# Mutating an antibody Fv against a PemK/MazF family toxin

The target is a bacterial PemK/MazF family toxin from a type II toxin-antitoxin system. Every structure and outcome described here is computed, and none rests on a binding measurement.

Target sequence: MKRGEVRWHTFKPPDKQRPVVILTRDSVIDYMDRITIAPITTTIRDIPTEVYLTPAHGVPRVSVVSLDNITTIQKHLIGRLITVLPPEKIDEIENAICFALGIDR

Starting Fv: VH: EVQLVQSGAEVKKPGESLKISCKGSGYDIALYNMGWVRQMPGKGLEWMGDIDLDLSFTYYSEKFKVQVTISADKSISTAYLQWSSLKASDTAMYYCARFPEFDDDSRDYWGQGTLVTVSS VL: DIVMTQTPLSLSVTPGQPASISCRSSQSLVLGKGFTLLHWYLQKPGQSPQLLIYEISNRAEGVPDRFSGSGSGTDFTLKISRVEAEDVGVYYCMQSGRGLKTFGQGTKVEIK

Antibody residues carry the prefix H: (heavy chain) or L: (light chain), and residues without a prefix belong to the target. Numbering runs sequentially along each chain rather than following an antibody scheme.

In the starting model, H:Phe102 of CDR-H3 sits against a hydrophobic patch formed by Trp8, Pro19, Ile40, Val59, Pro60 and Ile82. In CDR-H2, H:Asp52 and H:Asp54 form salt bridges with Arg18. The light chain meets the target loop carrying Ile44 and Asp46, and also rests on Tyr52 and Val62.

Each round mutates the template, meaning the best design so far, and is compared with it.

## Round 1: L:Lys33 to Pro and L:Tyr54 to Phe

L:Lys33 in CDR-L1 lies against Tyr52 and pairs with Glu92, while the framework residue L:Tyr54 touches Arg61. The double mutant comes out behind in the prediction. Its pose is too uncertain to show contacts. Proline removes a charge and may distort the loop, but the loss of the tyrosine hydroxyl could also matter.

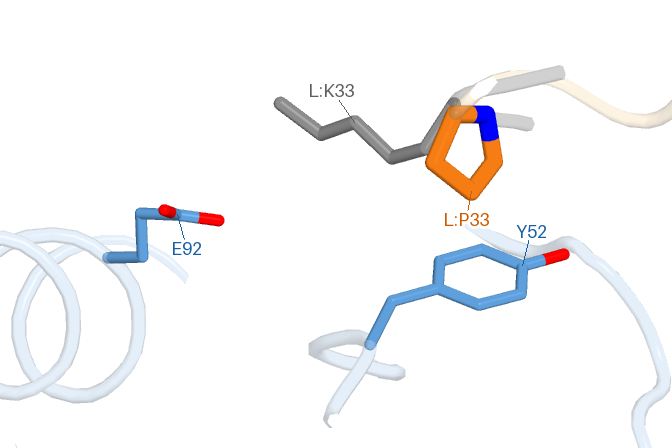
L:Lys33 to Pro, with the old side chain in gray, the new one in orange, and target Tyr52 and Glu92 in blue. Each close-up shows one of several predicted models, with close polar atoms joined by dashes; the text follows the consensus of the predictions, so the two can differ.

## Round 2: L:Gly99 to Leu

L:Gly99 in CDR-L3 shares a backbone-to-backbone hydrogen bond with Ile44. With leucine here, predicted affinity falls. No reliable pose emerges, but such a close approach of two backbones may depend on glycine's small size or flexibility.

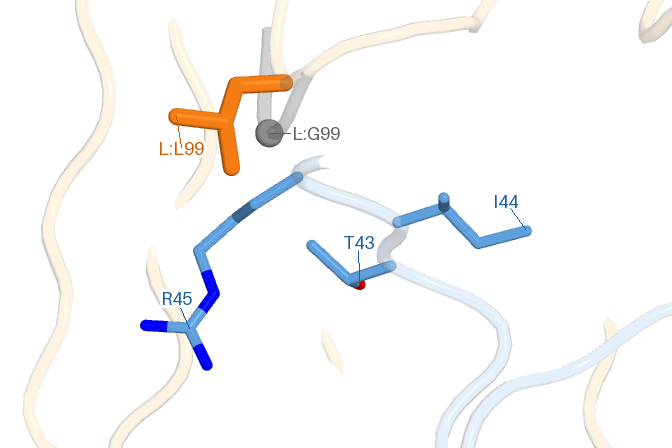
L:Gly99 to Leu beside target Thr43, Ile44 and Arg45.

## Round 3: H:Asn33 to Asp and L:Gly32 to Glu

H:Asn33 in CDR-H1 hydrogen-bonds to Thr43, and L:Gly32 in CDR-L1 has a backbone hydrogen bond to Asp46. Predicted affinity stays about level, so the template is kept.

H:Asp33 forms a salt bridge with Arg45, while L:Glu32 retains the backbone bond but puts negative charge near Asp46. Attraction and repulsion may offset each other, although contacts also shift elsewhere.

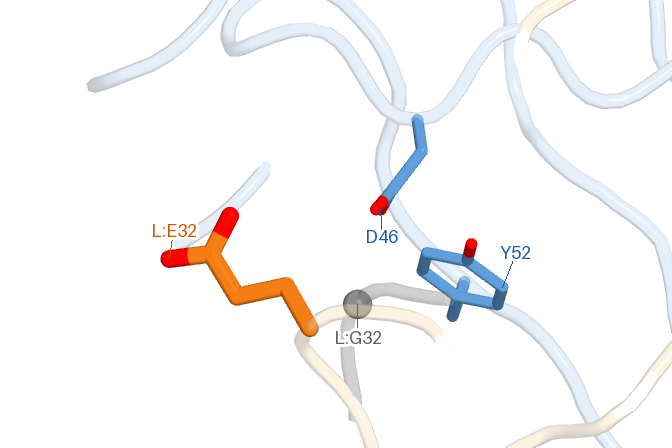
L:Gly32 to Glu with target Asp46 and Tyr52.

## Round 4: H:Leu55 to Asn and L:Gly32 to Met

H:Leu55 in CDR-H2 rests on Arg18, Pro39 and Asn69, and L:Gly32 has its backbone bond to Asp46. The modelled interaction is about as strong as before, and neither mutation is retained.

H:Asn55 finds no lasting partner, whereas L:Met32 keeps the bond and adds packing against Asp46 and Ile47. A gain on one chain plausibly balances a loss on the other.

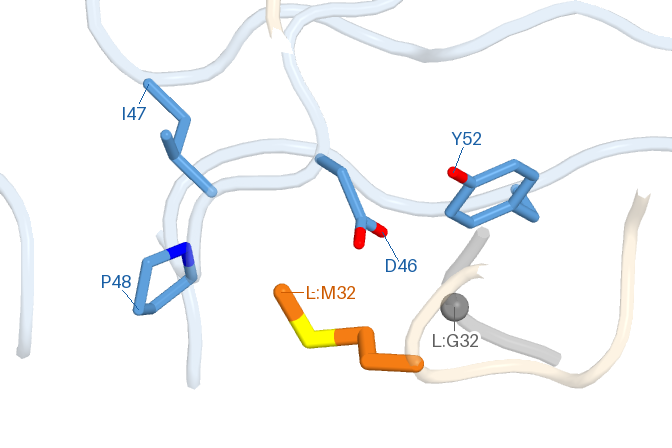
L:Gly32 to Met near target Asp46, Ile47, Pro48 and Tyr52.

## Round 5: H:Tyr59 to Asp and H:Glu101 to Arg

H:Tyr59 in CDR-H2 touches Thr43, and H:Glu101 in CDR-H3 hydrogen-bonds to Thr42. This pair comes out roughly even in the prediction, leaving the template in place. H:Asp59 gains a salt bridge with Arg45, perhaps cancelled by the positive charge that H:Arg101 brings close to Arg18.

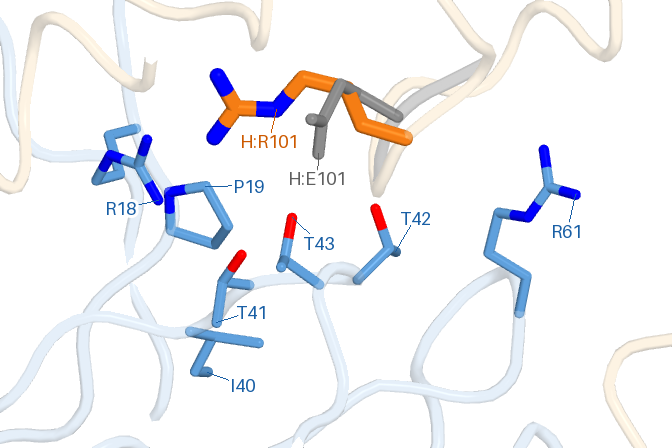
H:Glu101 to Arg among target residues including Arg18, Thr42 and Arg61.

## Round 6: H:Phe57 to Gln and L:Gly99 to Met

H:Phe57 in CDR-H2 leans on Asn69, and L:Gly99 bonds to the Ile44 backbone. Together the mutations are predicted to weaken binding. The complex cannot be placed with confidence. Round 2 makes the glycine replacement a suspect, though H:Gln57 may contribute.

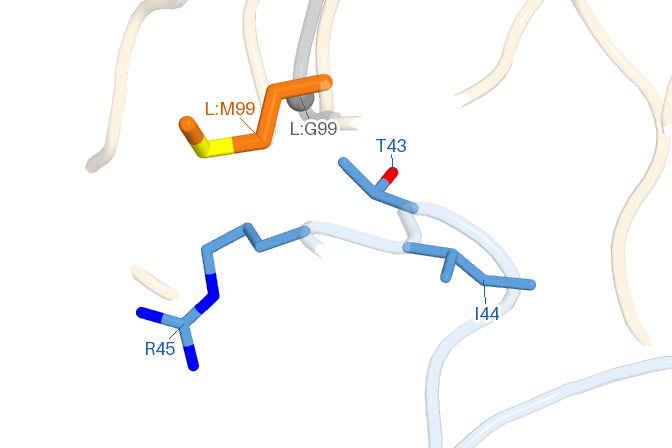
L:Gly99 to Met with target Thr43, Ile44 and Arg45.

## Round 7: H:Asn33 to Tyr

This mutation replaces the amide that hydrogen-bonds to Thr43. It is predicted to leave binding much the same and is not adopted. The ring packs against Thr43, apparently a fair exchange for the hydrogen bond, while H:Phe102 loses touch with Ile82.

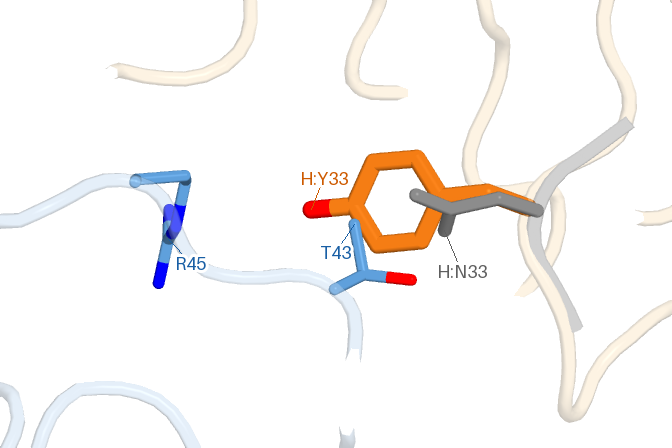
H:Asn33 to Tyr near target Thr43 and Arg45, with the old binder overlaid on the new pose.

## Round 8: L:Gly32 to Ser

L:Gly32 reaches Asp46 only through a backbone hydrogen bond. With serine, predicted affinity rises, and this variant becomes the template.

L:Ser32 preserves that bond and adds another to Asp46. A small, neutral hydroxyl seems to suit the carboxylate, enough to outweigh losing the contact of H:Tyr32 with Lys16 and the salt bridge of L:Lys33 with Glu92.

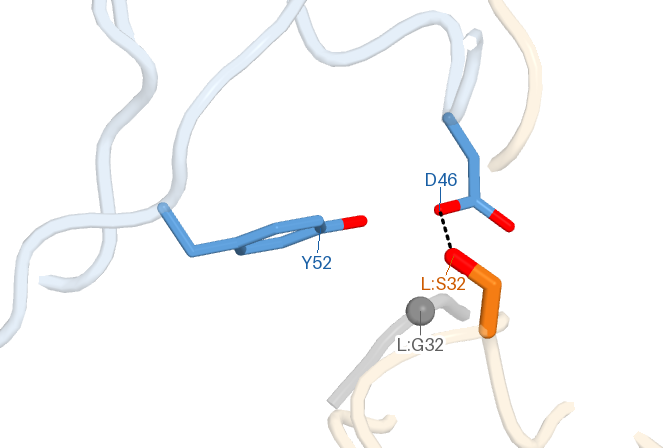
L:Gly32 to Ser beside target Asp46 and Tyr52.

## Round 9: H:Leu55 to Phe, H:Phe57 to Glu and H:Pro100 to Leu

In the new template, H:Leu55 touches only Asn69, H:Phe57 has no consistent partner, and H:Pro100 in CDR-H3 makes a backbone hydrogen bond to Thr42. The modelled interaction gets much stronger, and all three mutations enter the template.

H:Phe55 spans Arg18, Pro39 and Asn69, and H:Glu57 hydrogen-bonds to Asn69. H:Leu100 keeps the Thr42 bond while packing against Arg61. Elsewhere, H:Asp54 regains its salt bridge with Arg18, H:Asn33 bonds to Thr41, and H:Glu101 gains a backbone bond to Arg61. Removing proline may let CDR-H3 settle more closely, but the three effects cannot be separated here.

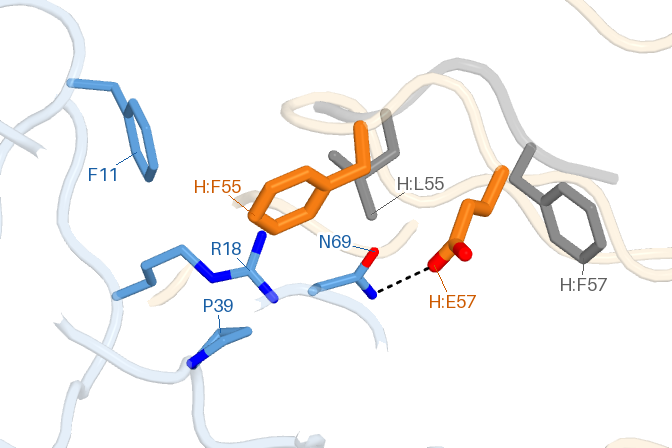
H:Leu55 to Phe and H:Phe57 to Glu with target Phe11, Arg18, Pro39 and Asn69.

## Round 10: L:Glu55 to Ile

L:Glu55 in CDR-L2 lies against Val62. Isoleucine is predicted to diminish binding. It still touches Val62, but the heavy chain loses the links from H:Asn33 to Thr41, H:Phe55 to Arg18 and H:Glu57 to Asn69. The local contact does not explain the result, though a negative charge may be useful near Arg61.

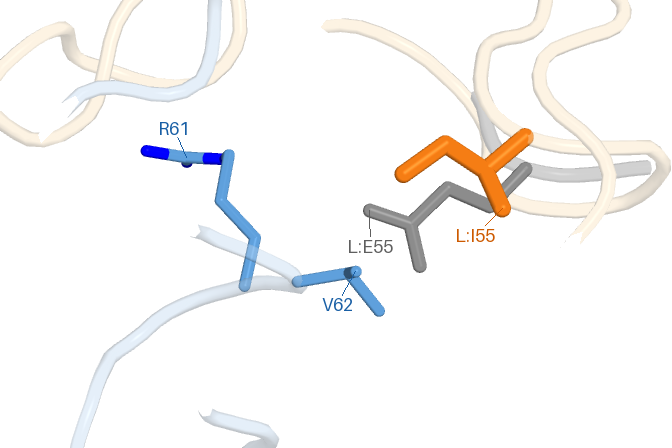
L:Glu55 to Ile next to target Arg61 and Val62.

## Round 11: H:Asp54 to Tyr

H:Asp54 touches Phe11 and forms a salt bridge with Arg18. The tyrosine variant comes out behind in the prediction. Its new side chain hydrogen-bonds to His9 and packs against His9, Arg18 and Pro39, yet these contacts probably cannot make up for the lost charge pair.

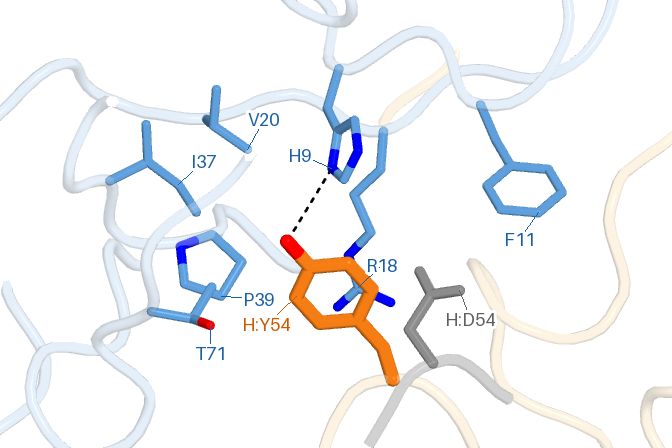
H:Asp54 to Tyr amid target residues including His9, Phe11, Arg18 and Pro39.

## Round 12: L:Gly97 to Pro

L:Gly97 in CDR-L3 only grazes Ile44. Predicted affinity falls sharply with proline. Contact with Ile44 remains marginal, while the same heavy-chain links vanish as in round 10. Proline's restricted backbone may reshape CDR-L3 and disturb how the whole Fv sits.

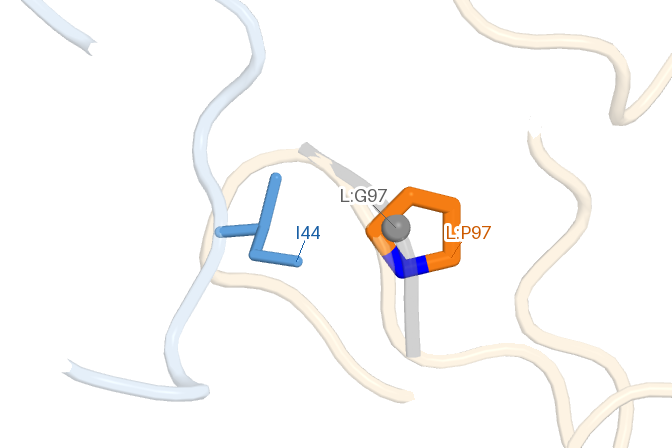
L:Gly97 to Pro near target Ile44.

## Round 13: L:Gly99 to Asp

L:Gly99 still holds its backbone bond to Ile44 in this template. With aspartate, the modelled interaction gets weaker. L:Asp99 packs against Arg45 and forms a salt bridge with it, but the backbone bond disappears, suggesting that the main-chain pairing is worth more.

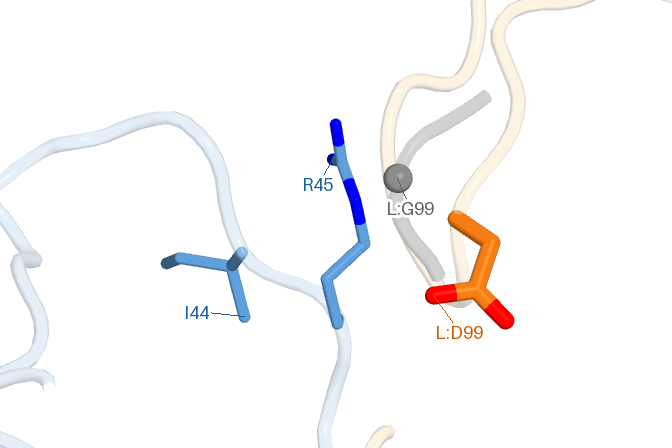
L:Gly99 to Asp with target Ile44 and Arg45.

## Round 14: H:Asp54 to Leu and H:Phe55 to Val

H:Asp54 touches Phe11 and pairs with Arg18, while H:Phe55 covers Arg18, Pro39 and Asn69. This variant comes out far behind in the prediction.

H:Leu54 rests on Arg18 and Pro39 without a salt bridge, H:Val55 reaches only Asn69, and H:Glu57 loses its hydrogen bond. Removing the charge and shrinking its neighbor probably compound each other.

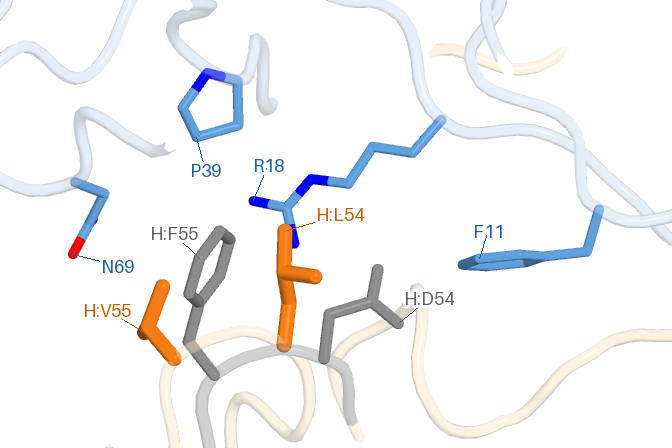
H:Asp54 to Leu and H:Phe55 to Val beside target Phe11, Arg18, Pro39 and Asn69.

## Round 15: H:Glu57 to Pro, L:Tyr54 to Arg and L:Gly99 to Asn

H:Glu57 hydrogen-bonds to Asn69, L:Tyr54 lies against Arg61, and L:Gly99 pairs with the Ile44 backbone. The combination is predicted to weaken binding.

H:Pro57 makes no stable contact, and L:Arg54 places positive charge near Arg61. L:Asn99 keeps the backbone bond and touches Arg45. The lost hydrogen bond and the repulsion are both plausible causes, and a cost from replacing glycine cannot be excluded.

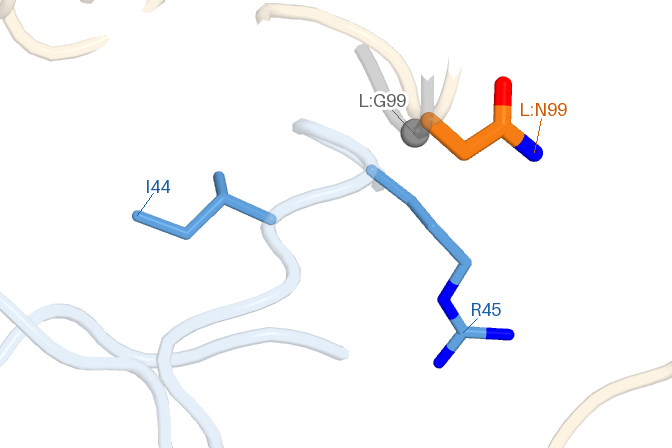
L:Gly99 to Asn alongside target Ile44 and Arg45.

## Round 16: H:Tyr27 to Arg and H:Phe55 to Leu

H:Tyr27 in CDR-H1 just brushes Pro14 and Asp15, and H:Phe55 contacts Arg18, Pro39 and Asn69. The pair is predicted to boost binding and joins the template.

H:Leu55 keeps the same partners, and H:Arg27 has no persistent target contact. H:Ala30 now meets Trp8 and H:Tyr32 meets Phe11, while H:Asn33 loses its bond to Thr41. CDR-H1 may have shifted to a better fit, but neither mutation can be credited alone.

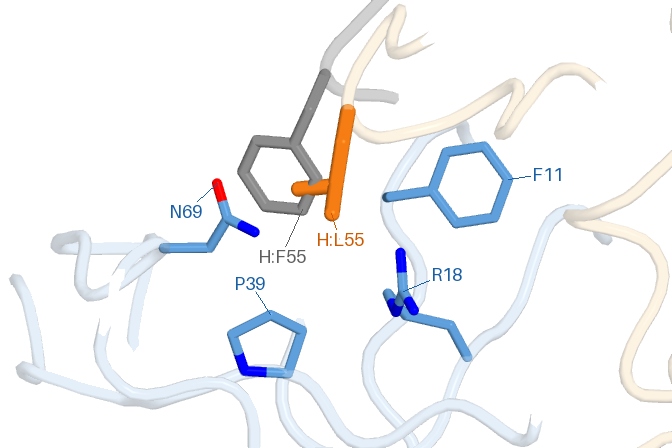
H:Phe55 to Leu with target Phe11, Arg18, Pro39 and Asn69.

## The resulting design

The best design overall is the round 16 variant: VH: EVQLVQSGAEVKKPGESLKISCKGSGRDIALYNMGWVRQMPGKGLEWMGDIDLDLSETYYSEKFKVQVTISADKSISTAYLQWSSLKASDTAMYYCARFLEFDDDSRDYWGQGTLVTVSS VL: DIVMTQTPLSLSVTPGQPASISCRSSQSLVLSKGFTLLHWYLQKPGQSPQLLIYEISNRAEGVPDRFSGSGSGTDFTLKISRVEAEDVGVYYCMQSGRGLKTFGQGTKVEIK

It comes out far ahead of the start in the prediction, and its interface is modelled with confidence. It carries H:Tyr27 to Arg, H:Phe57 to Glu, H:Pro100 to Leu and L:Gly32 to Ser, with H:Leu55 back as it began.

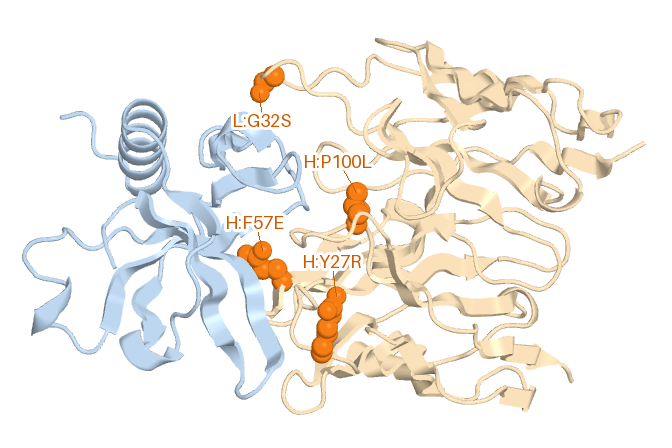
The whole final complex, with the target in pale blue, the binder in pale orange, and side chains that differ from the start as orange spheres.

## What this target wants from a binder

The predictions favor an acidic CDR-H2 around Arg18, supplied by H:Asp52 and H:Asp54, next to a sizeable hydrophobic residue such as H:Leu55 or H:Phe55. The favored design also has H:Glu57 bonding to Asn69 and H:Leu100 against Arg61, though these arrived together. H:Phe102 on the hydrophobic patch and the aromatic rings of H:Tyr32 and L:Phe35 provide broad packing, but no round tests their replacement.

Along the target loop from Ile44 to Asp46, the predictions favor small residues: L:Ser32 to hydrogen-bond with Asp46, L:Gly99 to pair with the Ile44 backbone, and L:Gly97, probably to preserve the shape of CDR-L3.

They disfavor trading the charge of H:Asp54 for packing, replacing L:Glu55 with isoleucine, enlarging L:Gly99, or putting proline in place of L:Gly97. New salt bridges to Arg45 bring no net predicted gain in the variants tried, each of which also introduces a like-charge neighbor or gives up a backbone hydrogen bond.